The starting design was a nanobody (VHH) directed against a DUF6881 domain-containing protein from Actinomycetes. All structures and outcomes described here were computed, and none was measured experimentally.

Target sequence: MEYIRVDWIHELEDEPVTYLSEIGEGRYEIRKVQIFRDGRTEWADAEHETATVGLSEIPFLSLEEIDSQSEFVSSLISAEDFEQAWIRARES

Starting nanobody: EVQLVESGGGLVQPGGSLRLSCAASGFTFSDYGMAWFRQAPGKEREFVAESNRYRSTRYGASVVGRFTMSRDDSKNTVYLQMNSLRAEDTAVYYCAARDGKHGPFIPAYWGQGTLVTVSS

Predicted structure:
Amino acid sequence: MEYIRVDWIHELEDEPVTYLSEIGEGRYEIRKVQIFRDGRTEWADAEHETATVGLSEIPFLSLEEIDSQSEFVSSLISAEDFEQAWIRARES
Amino acid sequence: EVQLVESGGGLVQPGGSLRLSCAASGFTFSDYGMAWFRQAPGKEREFVAESNRYRSTRYGASVVGRFTMSRDDSKNTVYLQMNSLRAEDTAVYYCAARDGKHGPFIPAYWGQGTLVTVSS
Repeated sequence: MEYIRVDWIHELEDEPVTYLSEIGEGRYEIRKVQIFRDGRTEWADAEHETATVGLSEIPFLSLEEIDSQSEFVSSLISAEDFEQAWIRARES
Repeated sequence: EVQLVESGGGLVQPGGSLRLSCAASGFTFSDYGMAWFRQAPGKEREFVAESNRYRSTRYGASVVGRFTMSRDDSKNTVYLQMNSLRAEDTAVYYCAARDGKHGPFIPAYWGQGTLVTVSS
């Protein structure tokens, strides 16, 4: 498992500013948390998708490919950091 | 078949104005964020403007105050009104659709581009 954080640099209030992704076999995203500027969250997994959040439908990009875009900054995070965010998103 | 077709590019003098259009088909237009990008010769593609899936707008620093993006859902079309044009605005302008639901890192669809040349 690989855990990736992507920060999206923008000034909008209605789009997420941070994406946390759990990456599984074949580089497919298996859990996602989206975090907004005001701290609210949305989440997705294989059995939960809404009109506003869903899992990537292609293999997740490499950190280099994401970072090549000036709007985005990617980094690795720990499984523990991801799980804490996941629990909070599910409880809200 | 998904299509994004830009139009309205051309030659204009500095200080002039142009209005670009991008007609979309083949997807649920109202569910996508729409954006304009541009690429000048020998340079990397630059973000210009976005009207996101919630219709909020934002602009690149180099064009804020001069360009205005608008969106007409009844025609599946977005527009870019470009005022006070400068030589550095010369570029191929691309329309893009972004799937914010599944991840904005890769726009889902791109148009072919329309050339804008600002020259005296």

Residues are numbered sequentially along each chain, without an antibody numbering scheme, and mutations always refer to the nanobody. CDR2 lay against the target loop bearing L12, D14 and E15. CDR3 ran along target residues E49 to E57 and reached a hydrophobic patch formed by the target's V6, W8, Y19, F60 and F72. This design served as the first lead.

## Variant 1: P104A+F105P

In CDR3, P104 rested on target W8, Y19 and F72, while F105 contacted target V6, Y19, F60 and F72 and made a backbone hydrogen bond to Q69. Predicted binding was reduced. A104 reached only target F60, and P105 lost both F60 and the hydrogen bond. The smaller pair probably covered the patch less well.

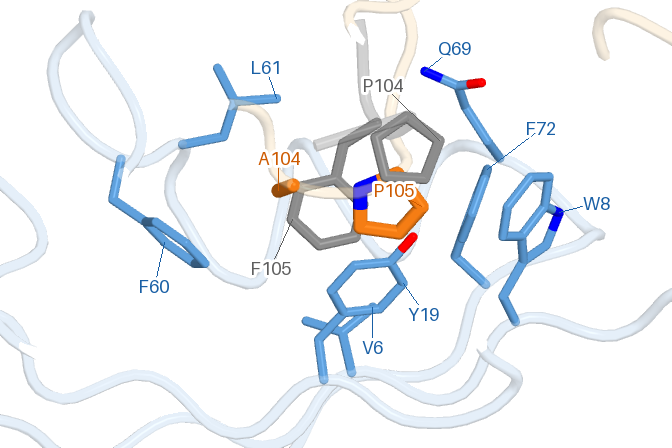
F105P and P104A near target V6, W8, Y19, F60 and F72, with old side chains gray, new ones orange and target residues blue. These views use one predicted model apiece and draw its polar contacts as dashes; the text counts only contacts that most of the models share.

## Variant 2: R53K

R53 in CDR2 formed a salt bridge with target E15 and a hydrogen bond to the target backbone at T52. Predicted affinity fell sharply. K53 only grazed E15, and neighboring N52 lost its hydrogen bonds. Charge alone was apparently insufficient, perhaps because arginine's branched tip can engage both partners at once.

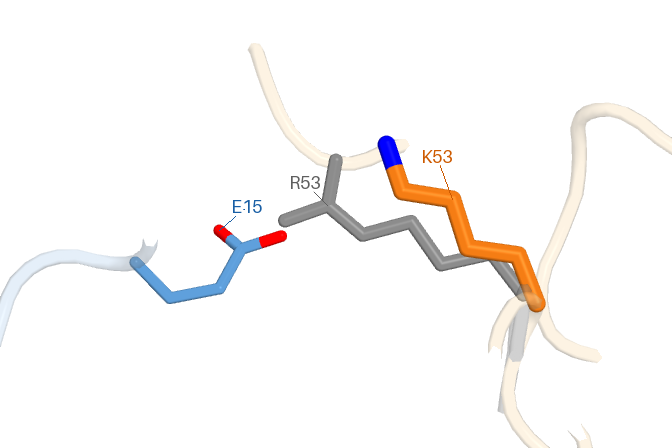
R53K near target E15, with the old binder laid onto the new pose.

## Variant 3: Y54D+I106S

Y54 in CDR2 lay against target D14, E15 and T52, whereas I106 in CDR3 only brushed target I58 and L61. Predicted binding was greatly reduced. The nanobody could not be placed reliably, and this variant alone could not show which mutation was responsible.

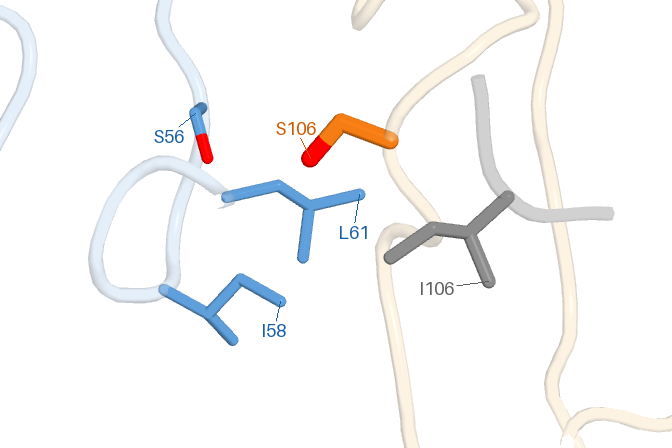
I106S near target S56, I58 and L61.

## Variant 4: H102D+F105V

H102 in CDR3 contacted target G54, L55 and E57, hydrogen bonding to E57 and, through its backbone, to K32. F105 occupied the hydrophobic patch. The pair caused a steep fall in predicted affinity and left the binding position uncertain. Aspartate could have been repelled by E57, and valine could have underfilled the patch.

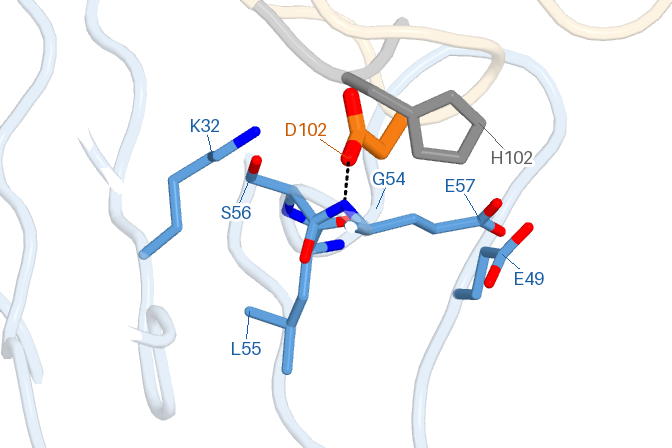
H102D near target K32, E49, G54, L55 and E57.

## Variant 5: Y54D

Here the tyrosine lying against target D14, E15 and T52 was replaced by itself. Predicted affinity again fell sharply, with no dependable placement. Y54D was therefore enough to account for variant 3, plausibly because it removed a broad ring and brought negative charge beside two acidic residues.

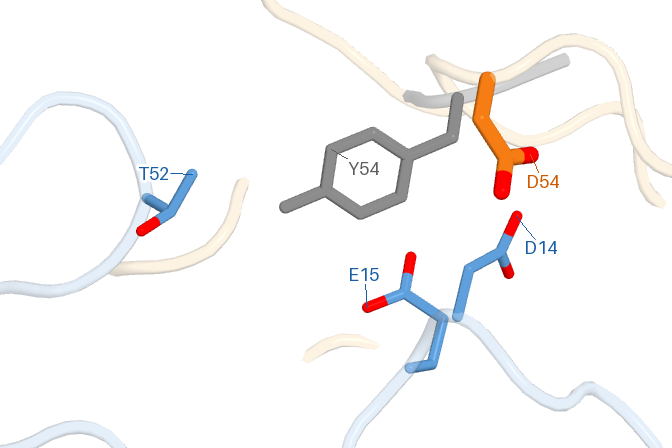
Y54D near target D14, E15 and T52, with the variant laid onto the earlier design's pose.

## Variant 6: R58Q

R58 in CDR2 contacted target H10 and L12 and formed a salt bridge with target E71. Predicted binding was much reduced. Q58 retained only L12, suggesting that a neutral amide could not replace the charge pairing.

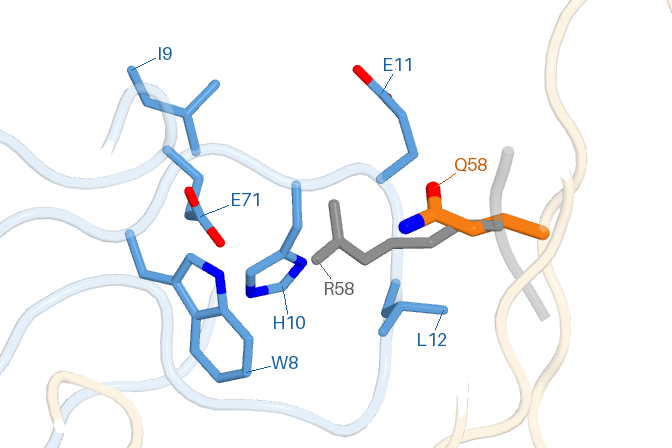
R58Q near target H10, L12 and E71.

## Variant 7: G100S+I106G

Both CDR3 positions were peripheral, with G100 skimming target Q34 and I106 skimming target I58 and L61. Predicted binding improved, and this variant became the current lead. S100 lay marginally against target E15, and G106 against target L61 and Q69, while nanobody R58 loosened its contacts. These changes did not explain the gain, and neither mutation could be credited separately.

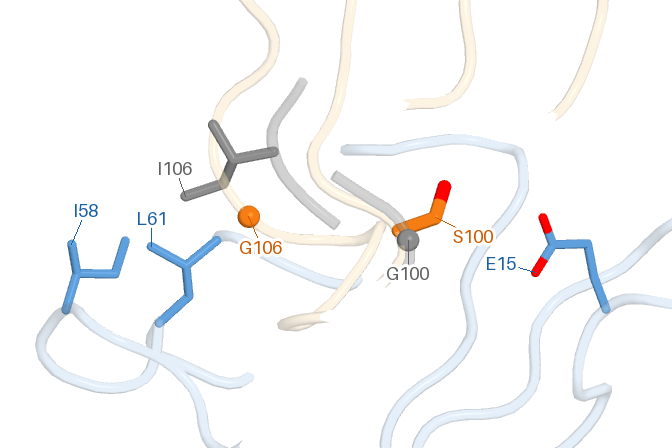
I106G and G100S near target E15, I58 and L61.

## Variant 8: R58Y

In the current lead, R58 made only faint contact with target E71. Replacing it lowered predicted affinity substantially. Y58 hydrogen bonded to target W8 and contacted W8, H10 and L12, but nanobody R53 lost its salt bridge to target E15. The new contacts may have come at the expense of the rest of CDR2, as well as of a positive charge.

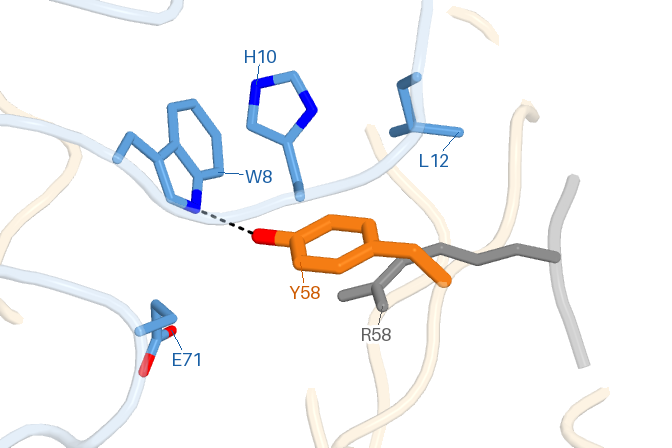
R58Y near target W8, H10, L12 and E71.

## Variant 9: R98N

R98 in CDR3 formed a salt bridge with target E71. Predicted binding was strongly reduced. N98 had no persistent partner, the nanobody shifted, and its N52 lost contacts with target L12, D14 and E15. Asparagine presumably lacked the reach and charge to hold E71.

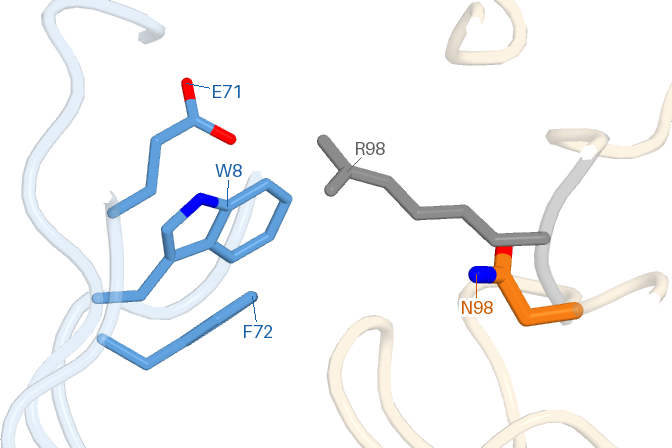
R98N near target W8, E71 and F72.

## Variant 10: H102R

H102 lay along target G54, L55 and E57, with hydrogen bonds to E57 and K32. Predicted affinity rose, and H102R was carried forward. R102 kept the packing and the backbone bond to K32 while adding salt bridges to target E49 and E57. A longer, reliably positive side chain appeared to suit this acidic stretch.

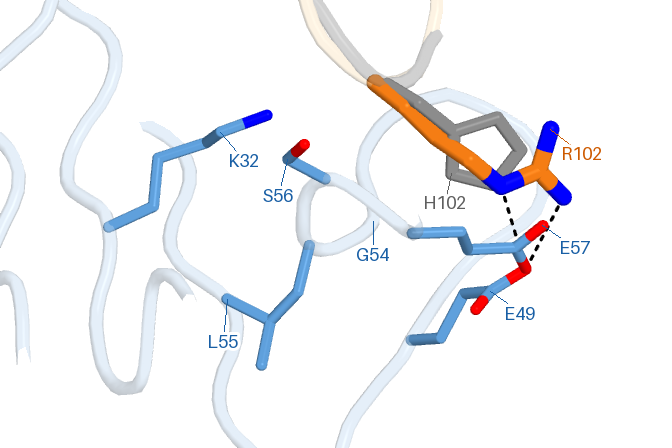
H102R near target K32, E49, G54, L55 and E57.

## Variant 11: R58Y

This mutation was repeated in the current lead, where R58 once more formed a salt bridge with target E71. Predicted binding was reduced, though less severely than in variant 8. Y58 contacted only target L12. All the substitutions at this position were consistent with a preference for positive charge near E71.

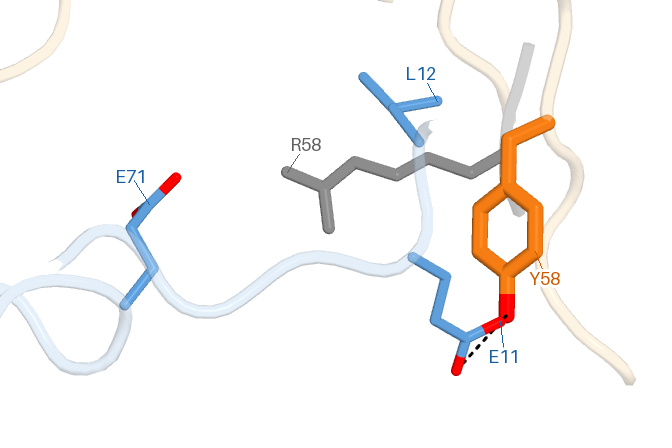
R58Y near target E11, L12 and E71.

## Variant 12: N52S

N52 in CDR2 contacted target L12 and E15 and hydrogen bonded to D14 and E15. Predicted binding was essentially unchanged, and the lead kept N52. Serine preserved the packing and the bond to D14, so the bond to E15 seemed dispensable.

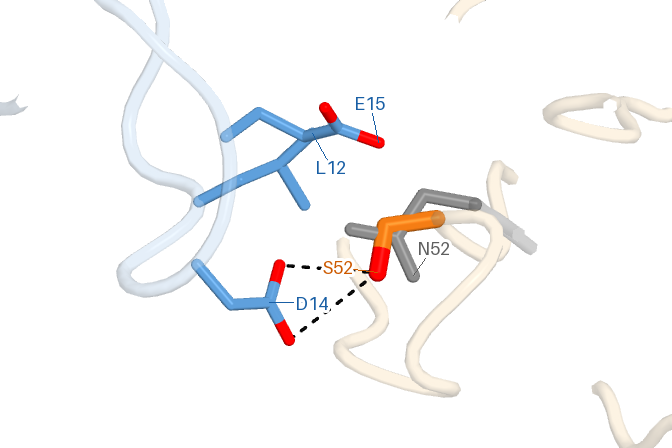
N52S near target L12, D14 and E15.

## Variant 13: G103F

G103 in CDR3 made only glancing contact with target K32. The mutation improved predicted binding and was added to the lead. F103 settled against target S56, I58, F60 and L61, although nanobody P104 lost contact with target F72. The ring probably buried a largely hydrophobic surface that glycine had left uncovered.

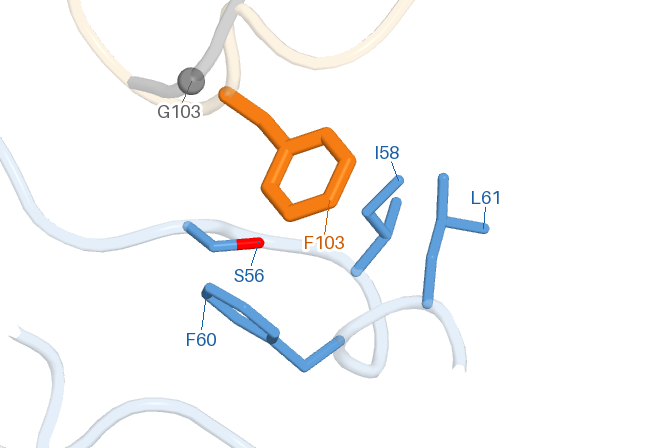
G103F near target S56, I58, F60 and L61.

## Variant 14: R102P+F105H

R102 paired with target E49 and E57 and now also hydrogen bonded to the target backbone at L55. F105 remained on the hydrophobic patch. A large fall in predicted affinity followed. The nanobody moved, P102 met target Y19, and H105 met target L61. Their backbone bonds to target K32 and Q69 survived, suggesting that these could not offset the lost salt bridges and aromatic packing.

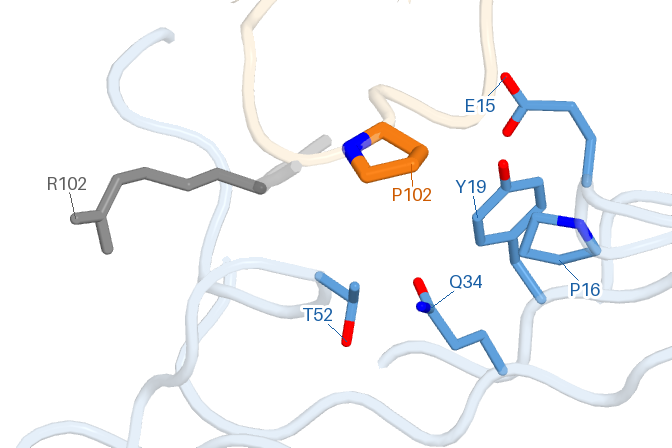
R102P near target E15, P16, Y19, Q34 and T52, with the old binder laid onto the new pose.

## Variant 15: R102S+F105V

The same positions, one bridging target E49 and E57 and the other covering target V6, Y19, F60 and F72, received small side chains. Predicted binding was greatly reduced. S102 only skimmed its surroundings, and V105 only brushed target L61. Both were probably too short, although their separate effects were unresolved.

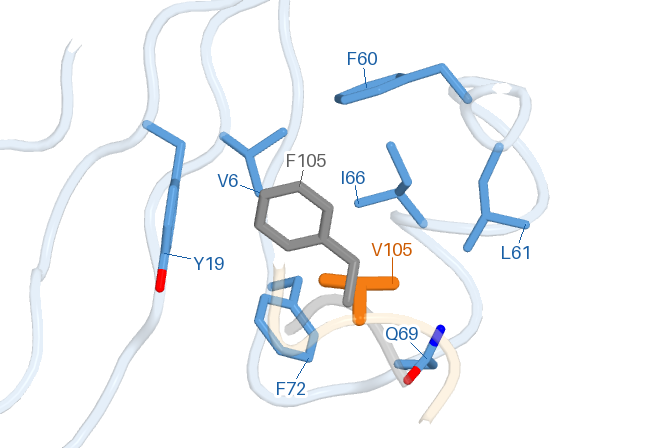
F105V near target V6, Y19, F60, L61 and F72.

## Variant 16: R98Y

R98 now lay against target W8 in addition to pairing with E71. Predicted affinity fell steeply. Y98 found no stable contact despite the nearby tryptophan. Together with R98N, this suggested that the site needed a long, positive side chain and that bulk was no substitute.

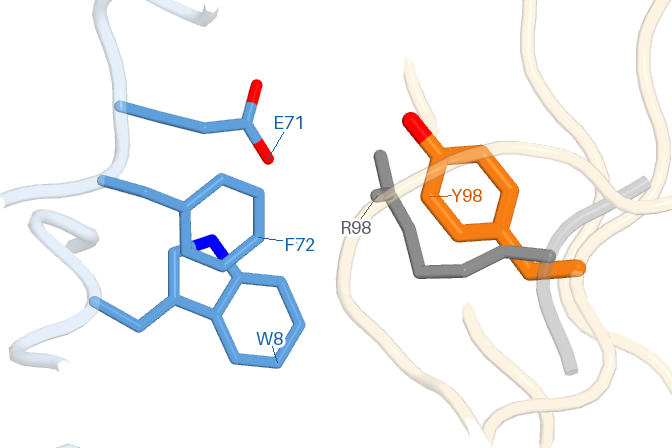
R98Y near target W8, E71 and F72.

## Variant 17: T57S

T57 in CDR2 made marginal contact with target L12. Predicted binding stayed about the same, and the mutation was not retained. S57 was equally peripheral, so the threonine methyl group probably contributed little.

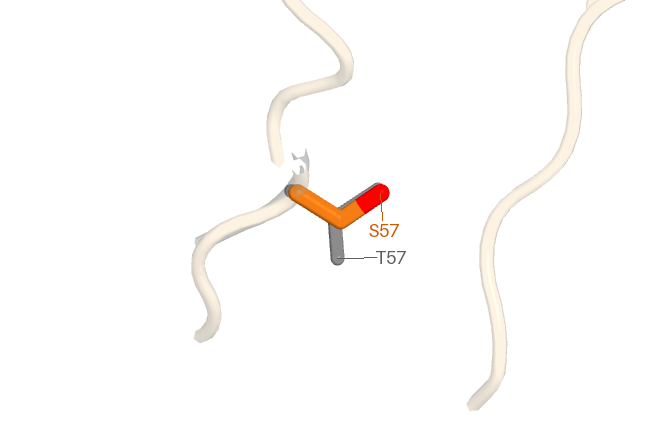
T57S, with no target residue close enough to be drawn.

## Variant 18: K101N

K101 in CDR3 stretched along target E49 and A51 to G54, with a salt bridge to E49, a hydrogen bond to the T50 backbone and a backbone-to-backbone bond with G54. Predicted binding was markedly reduced. N101 kept the G54 bond and the T52 contact and bonded to the A51 backbone, but lost E49. Lysine's length and charge probably both mattered.

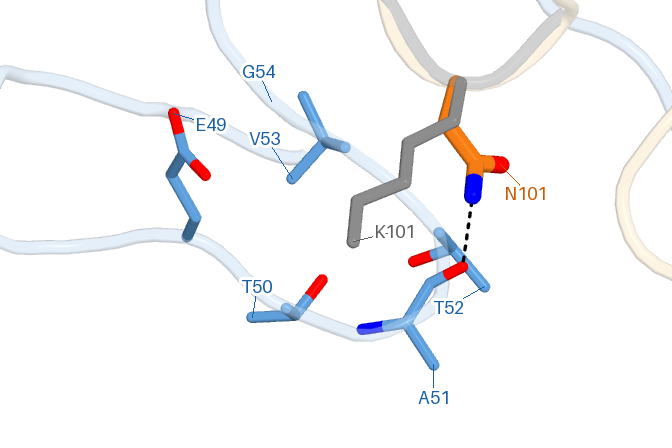
K101N near target E49, T50, A51, T52, V53 and G54.

## Final design and interface requirements

The best design was variant 13, carrying G100S+H102R+G103F+I106G. Its predicted binding was greatly improved over the start, and its interface was modelled with confidence.

Final nanobody: EVQLVESGGGLVQPGGSLRLSCAASGFTFSDYGMAWFRQAPGKEREFVAESNRYRSTRYGASVVGRFTMSRDDSKNTVYLQMNSLRAEDTAVYYCAARDSKRFPFGPAYWGQGTLVTVSS

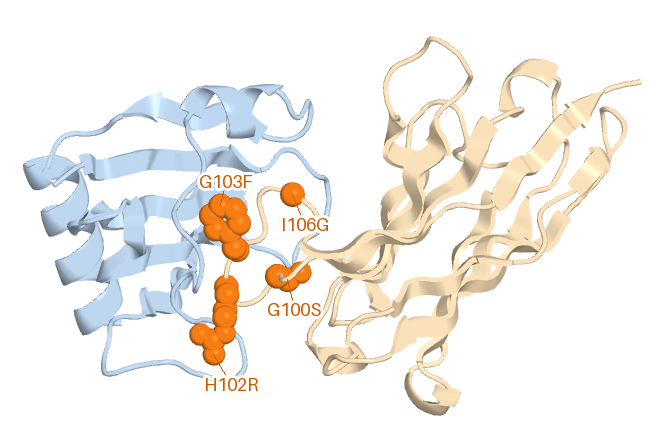
The final complex, with the target pale blue, the binder pale orange and side chains that differ from the start as orange spheres.

The predictions favored long, positive side chains facing the target's glutamates: nanobody R53 at E15, R58 and R98 at E71, K101 at E49, and R102 between E49 and E57. They also favored aromatic coverage, with nanobody F103 on target I58, F60 and L61, and Y54 on target D14 and T52. Nanobody P104 and F105 appeared worth keeping on the patch around target Y19, although they were only ever changed in combinations. Positions 52 and 57 tolerated serine, and the peripheral positions 100 and 106 did better as the serine and glycine pair.

The predictions disfavored aspartate beside the acidic loops, neutral replacements for the salt-bridging residues, lysine in place of R53, and combinations that removed the phenyl ring at 105. New local contacts were not enough when an established charge pair was lost.